# Mutating a minibinder against FliT

The target was the flagellar protein FliT from Xanthomonadaceae.

Target sequence: MTHAATPAVPALPEAQVRAAMHAQQWELAIELLAEHDRVLRETLGSEKLSGLSAEPWRDLLAQQQALLADLVVMRDETAAVLARMGRERRGALAYRSLAG

Starting binder sequence: MEKEIKEAEKILNEIIKSDNPPAAVLANDLLGAIEIILGFPPPMFSEEKIDEAFERADKYLDKLEKLGKKKKAKKLKKLLKKIKKLR

The two are predicted to dock like this:
Amino acid sequence: MTHAATPAVPALPEAQVRAAMHAQQWELAIELLAEHDRVLRETLGSEKLSGLSAEPWRDLLAQQQALLADLVVMRDETAAVLARMGRERRGALAYRSLAG
Amino acid sequence: MEKEIKEAEKILNEIIKSDNPPAAVLANDLLGAIEIILGFPPPMFSEEKIDEAFERADKYLDKLEKLGKKKKAKKLKKLLKKIKKLR
Repeated sequence: MTHAATPAVPALPEAQVRAAMHAQQWELAIELLAEHDRVLRETLGSEKLSGLSAEPWRDLLAQQQALLADLVVMRDETAAVLARMGRERRGALAYRSLAG
Repeated sequence: MEKEIKEAEKILNEIIKSDNPPAAVLANDLLGAIEIILGFPPPMFSEEKIDEAFERADKYLDKLEKLGKKKKAKKLKKLLKKIKKLR
């Protein structure tokens, strides 16, 4: 069983997605993933799935899982920052005097 | 909406663990969309990008039906419809 060089499983744009996330370009990261998703769906729609090697799909799955784990960490860090900023703003507005 | 998201994640993880690698890839991709785009609190994403994500999700579920996951894909379609209404 040869690796599928011709009907290749689309390469995940990991580096571009991570760079976009580090630059706070969340919508660019989504656009990169959406384009990969489109190509992936076309690959599955245009190929006979019987007889396909499972190994490239398992490799892609592992890459997706690693990327998703990293994205979730970045999401959680961003959410924590936003929640802290919201509480600090509300706390400052709610207290007229902090002279203690 | 948290209940609906958790149930969708449960179903997607079942597909991911099944012995059907193309279906697992699509399910994991949709799981990522749910966790990052559809469930992540705004304002990080425009309404246009969120709407596009729901449209892509529906196309993924059509593919999962063709890959032998019809029952689970129909459950997911109902859950995503509820998630879209509740957001």

All structures and binding changes were computed, not measured, and reflected how a prediction model judged each variant's interface.

## Step 1: I16Y

The bottom line on I16Y was far poorer predicted binding. In the binder's first helix, Ile16 had rested against target Leu61, whereas the tyrosine variant could not be placed reliably. The ring was perhaps too bulky. The starting design remained the reference, the best design so far.

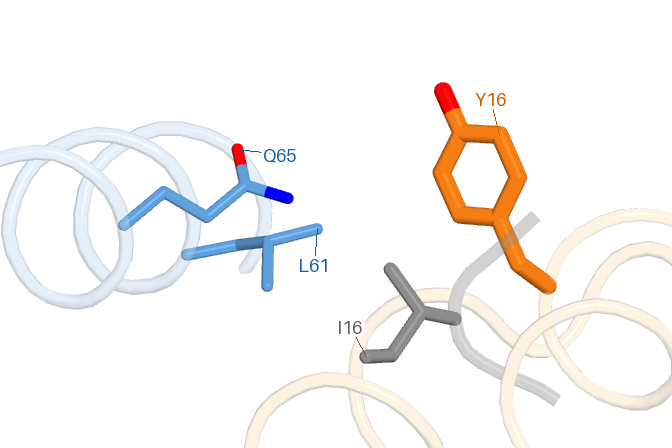
I16Y laid onto the earlier pose near target Leu61 and Gln65, with the old side chain gray, the new one orange and target residues blue. Only one of the repeated predictions is pictured each time, with dashes for its possible hydrogen bonds; a bond that most other predictions lack is treated as absent in the text.

## Step 2: G39K

With G39K, modelled binding improved. Neither residue at this loop position touched the target steadily, but binder Ile36 gained contact with target Trp26, and binder Lys63 with target Arg41. Replacing a flexible glycine may have helped indirectly by restraining the loop. This variant became the reference.

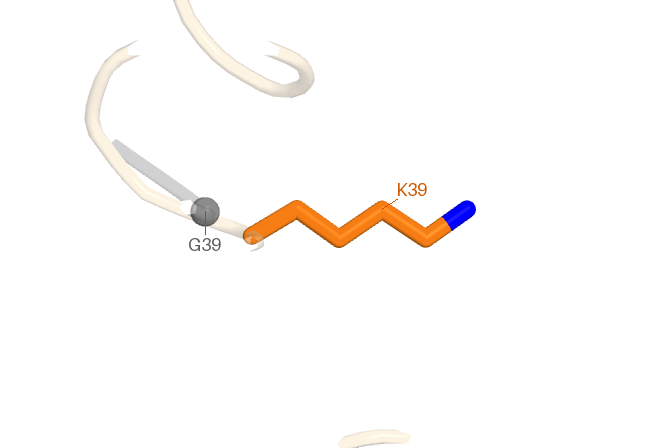
G39K, with no target residue near enough to draw.

## Step 3: N28L

The model's guess was that N28L weakened binding. In the binder's second helix, Asn28 had touched target Leu61; leucine also reached target Trp57 and Arg58, and the pose changed. The hydrophobic side chain may have favored a less suitable arrangement. It was dropped.

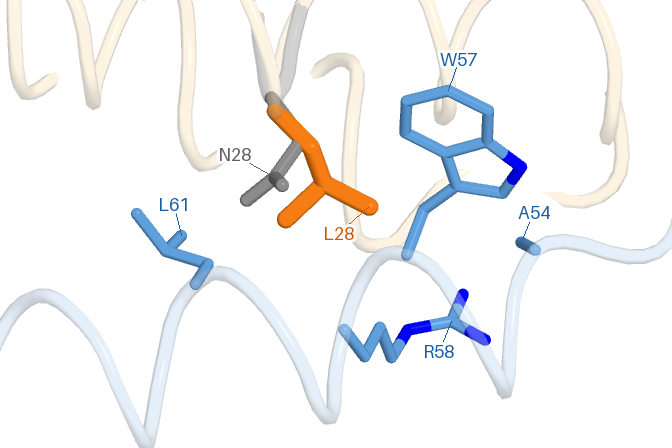
N28L near target Trp57, Arg58 and Leu61, with the old binder laid onto the new pose.

## Step 4: A24M

A24M left the binder's predicted hold looser than the reference's. Alanine and methionine both met target Leu61 from the second helix. Contacts with target Leu44 and Leu49 appeared elsewhere, while binder Lys63 lost target Arg41, suggesting that the longer side chain nudged the interface. It was not kept.

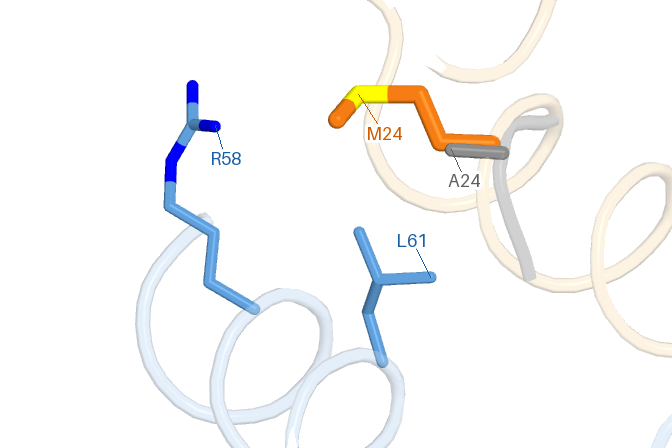
A24M beside target Arg58 and Leu61.

## Step 5: R56K, K59L and K63H

The R56K, K59L and K63H variant's computed grip was about as tight as before. Along the binder's third helix, position 56 traded contact with target Ala34 for a salt bridge to target Asp37. Binder Leu59 still touched target Arg41, without the former like charge, while binder His63 only grazed it. Gains and losses may have cancelled, and the reference stood.

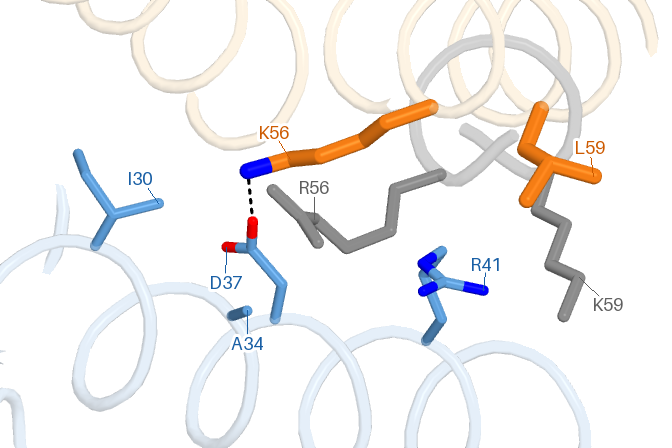
R56K and K59L near target Ala34, Asp37 and Arg41.

## Step 6: I16Y, V25L and E35L

The verdict on I16Y, V25L and E35L was much poorer predicted binding, with no dependable pose. Binder Val25 had nestled among target Trp57, Leu60 and Leu61, and binder Glu35 had formed a salt bridge with target Arg75, which leucine could not supply. Binder Ile16 had only brushed the target, but I16Y had already hurt alone, so blame could not be divided. None was retained.

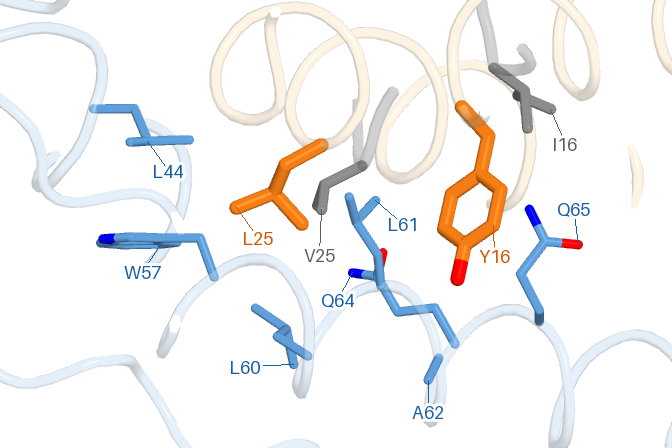
V25L and I16Y near target Trp57, Leu60, Leu61 and Gln65.

## Step 7: E35D, F45K and S46R

With E35D, F45K and S46R, predicted binding weakened sharply, and no reliable pose emerged. In the binder's loop, Phe45 had covered target Trp26, Glu27 and Ile30, and binder Ser46 had made a backbone hydrogen bond with that glutamate. Lysine probably suited this partly hydrophobic patch badly, and the shorter Asp35 may have struggled to reach target Arg75. All three were discarded.

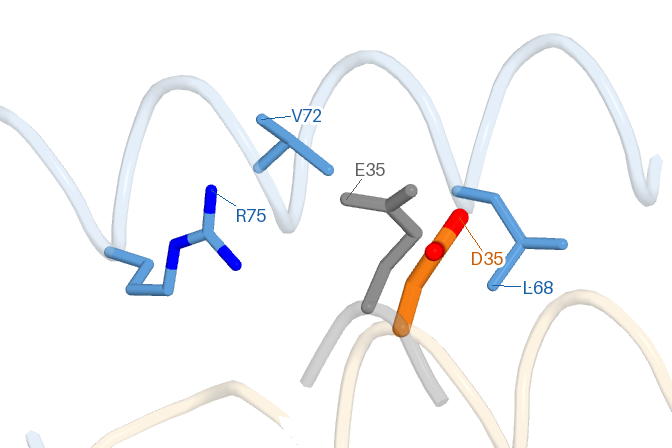
E35D near target Leu68, Val72 and Arg75.

## Step 8: P22I, N28I and I36E

The prediction was that P22I, N28I and I36E weakened binding. In an altered pose, binder position 22 moved from target Trp57 to Leu49, while binder Ile28 made the same contacts as leucine had. Binder Ile36 had touched target Trp26, Leu68, Leu71 and Val72; glutamate kept only Leu68. A charge on that nonpolar surface plausibly contributed, and the reference stayed.

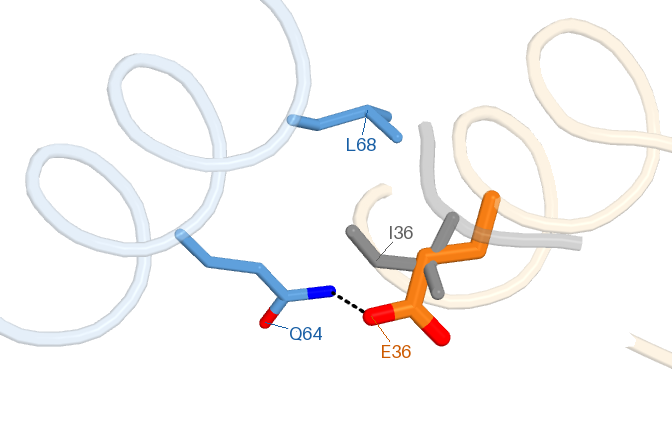
I36E near target Gln64 and Leu68, with the old binder laid onto the new pose.

## Step 9: V25S, R56V and K66N

V25S, R56V and K66N left the modelled hold far looser, with no trustworthy placement. Binder Arg56 had touched target Ala34, and binder Lys66 had lacked a steady partner. Putting a polar serine into Val25's hydrophobic site on the target was the likeliest cause, though it was not isolated. The set was dropped.

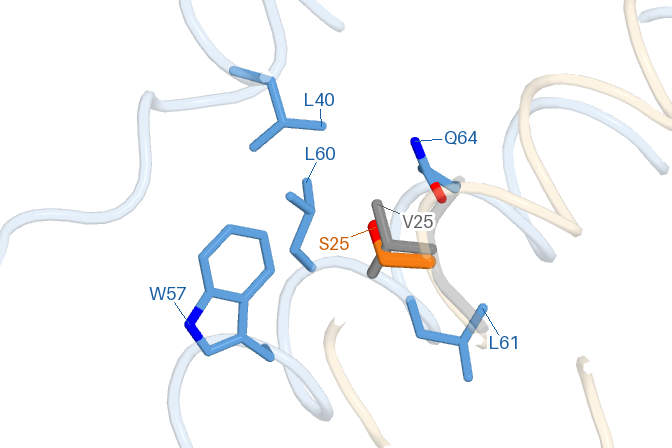
V25S laid onto the earlier pose near target Trp57, Leu60 and Leu61.

## Step 10: D19W, V25M and Y60H

The D19W, V25M and Y60H variant's predicted grip was far looser, and its pose was uncertain. Tryptophan could not preserve binder Asp19's salt bridge to target Arg58, and methionine may have crowded the valine's site. Histidine replaced binder Tyr60, which had hydrogen-bonded to target Asp37. Their effects were inseparable, and none was kept.

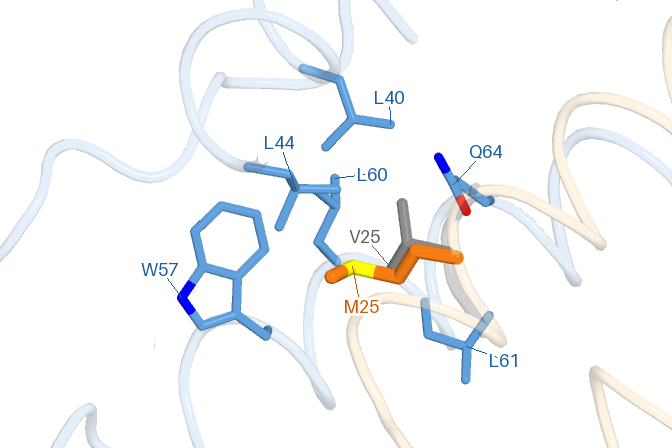
V25M among target Leu40, Trp57, Leu60 and Leu61.

## Step 11: D19A

The upshot of D19A was essentially unaffected predicted binding. Alanine in this binder loop lost the salt bridge to target Arg58, and contacts elsewhere with target Leu61 and Arg41 also lapsed. The bridge thus seemed dispensable, as ion pairs competing with water often are. The reference kept Asp19.

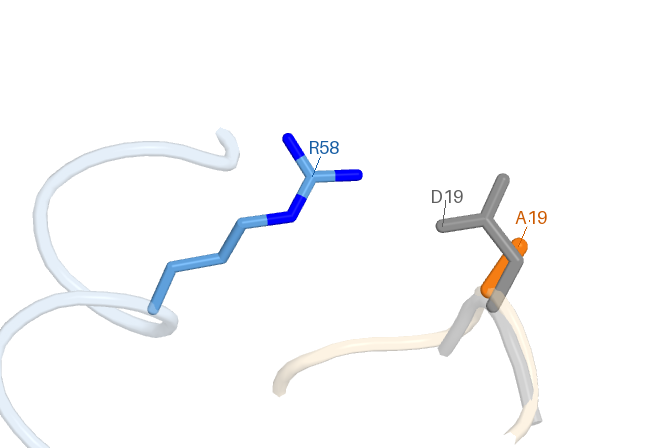
D19A beside target Arg58.

## Step 12: D29N

With D29N, computed binding held about steady. In the binder's second helix, Asp29 had sat near the like charge of target Asp37. Asparagine hydrogen-bonded to that residue and preserved a bond to target Gln64. The contacts did not explain why this friendlier pairing brought no gain, and it was not adopted.

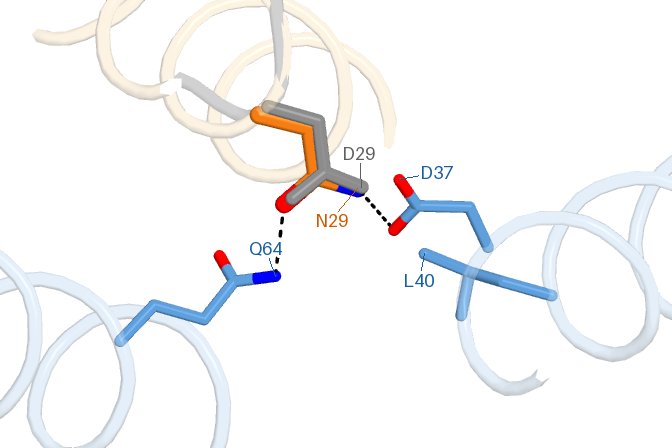
D29N near target Asp37, Leu40 and Gln64.

## Step 13: K59Q

The model suggested that K59Q left binding roughly unchanged. Glutamine replaced a like-charge pairing with target Arg41 by a hydrogen bond. Contacts with target Leu49 and Leu52 appeared elsewhere, but binder Lys63 lost Arg41. Relieving repulsion again seemed to buy little, and the reference stood.

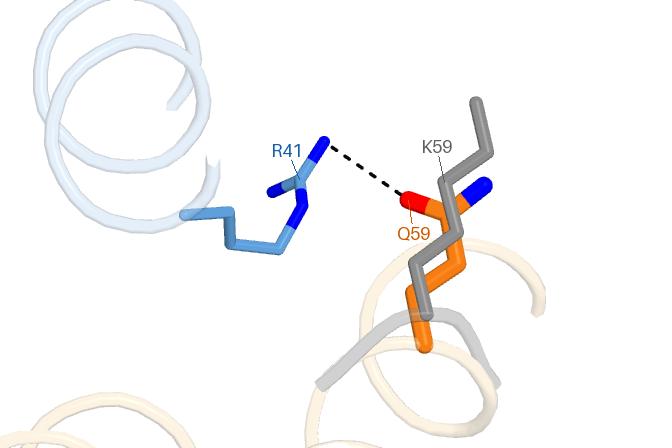
K59Q beside target Arg41.

## Step 14: V25I

V25I loosened the binder's expected hold relative to the reference. Isoleucine retained valine's contacts with target Trp57, Leu60 and Leu61 and added Leu40, while target Leu44 and Leu49 gained contacts elsewhere. More contact did not ensure a better fit: even one extra carbon may have crowded this site. Valine stayed.

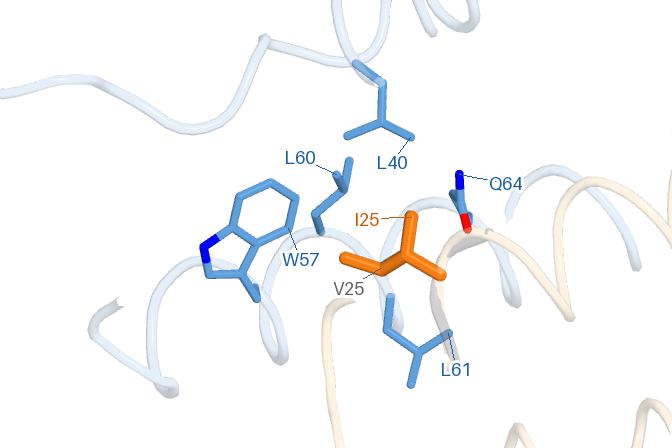
V25I among target Leu40, Trp57, Leu60 and Leu61.

## Step 15: K63Q

The K63Q variant's modelled grip was neither clearly tighter nor looser. This third-helix position switched from target Arg41 to Leu44, apparently an even trade, so the reference retained lysine.

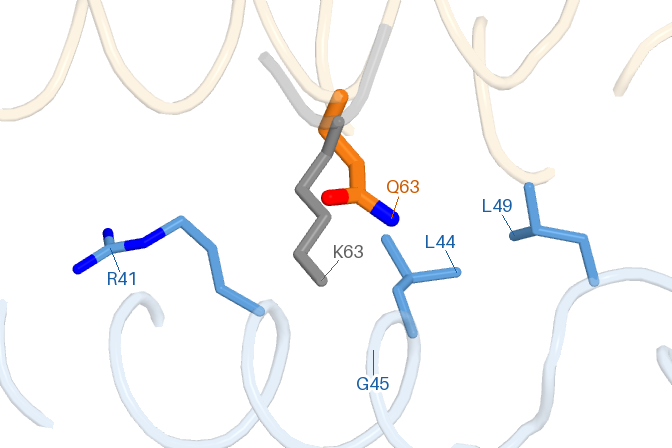
K63Q near target Arg41, Leu44 and Leu49.

## Step 16: Y60E

The bottom line on Y60E was greatly improved predicted binding. In the binder's third helix, Tyr60 had touched target Asp37 and Arg41, hydrogen-bonding to the former. Glutamate lost that bond and placed a like charge beside Asp37, so its own contacts did not explain the gain.

Elsewhere, binder Val25 gained contact with target Leu40 and a backbone hydrogen bond with target Gln64, which binder Asn28 now also touched. The charge of binder Lys59 no longer lay close to target Arg41. Removing the ring may have let the second helix settle more closely. This variant became the reference.

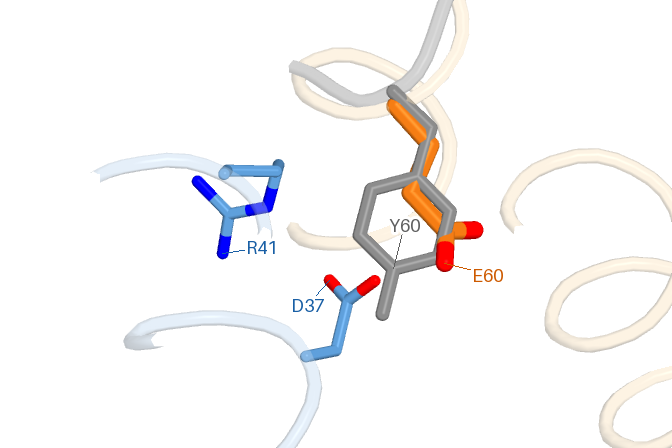
Y60E beside target Asp37 and Arg41.

## Step 17: M1P, N28Q and M44I

With M1P, N28Q and M44I, predicted binding improved. Binder Gln28 kept asparagine's contacts with target Leu61 and Gln64 and reached target Gln65 with a hydrogen bond. Binder position 1 still had no steady partner, and loop position 44 stayed against target Trp26. Binder Glu35 and Ile36 gained contacts with target Leu68 and Arg75, respectively. The longer amide plausibly helped, but no mutation could be credited alone. All three were carried forward.

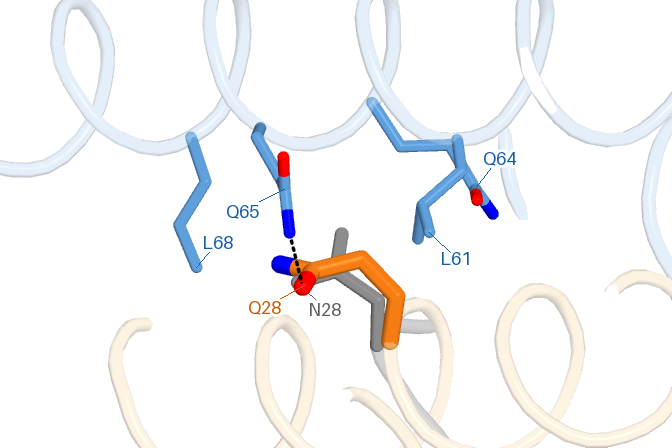
N28Q near target Leu61, Gln64 and Gln65.

## The resulting design

The best design combined M1P, N28Q, G39K, M44I and Y60E. It had a confidently modelled interface and was predicted to bind far better than the start.

Final sequence: PEKEIKEAEKILNEIIKSDNPPAAVLAQDLLGAIEIILKFPPPIFSEEKIDEAFERADKELDKLEKLGKKKKAKKLKKLLKKIKKLR

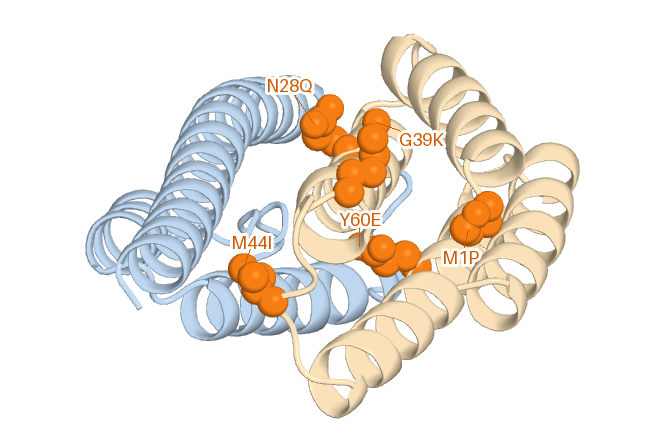
The final complex, with the target pale blue, the binder pale orange and side chains differing from the start as orange spheres.

## What FliT wanted from a binder

The predictions favored hydrophobic side chains at three main sites: binder Val25 against target Leu40, Trp57, Leu60 and Leu61; binder Ile36 against target Leu68, Leu71 and Val72; and binder Phe40, Ile44 and Phe45 around target Trp26. Every variant replacing Val25 fared worse, although only isoleucine was tested alone.

Around that core, they favored lysine over glycine at binder position 39 and, strongly, glutamate over tyrosine at 60. A polar amide at 28 and a glutamate at 35, paired with target Arg75, also appeared suitable. Removing the salt bridge at binder position 19 or like charges at 29 and 59 mattered little.

The predictions disfavored tyrosine at binder position 16, extra bulk at 24 or 25, and hydrophobic residues at 28. Charges at 36 and 45 also looked best avoided, though that evidence came only from combined mutations.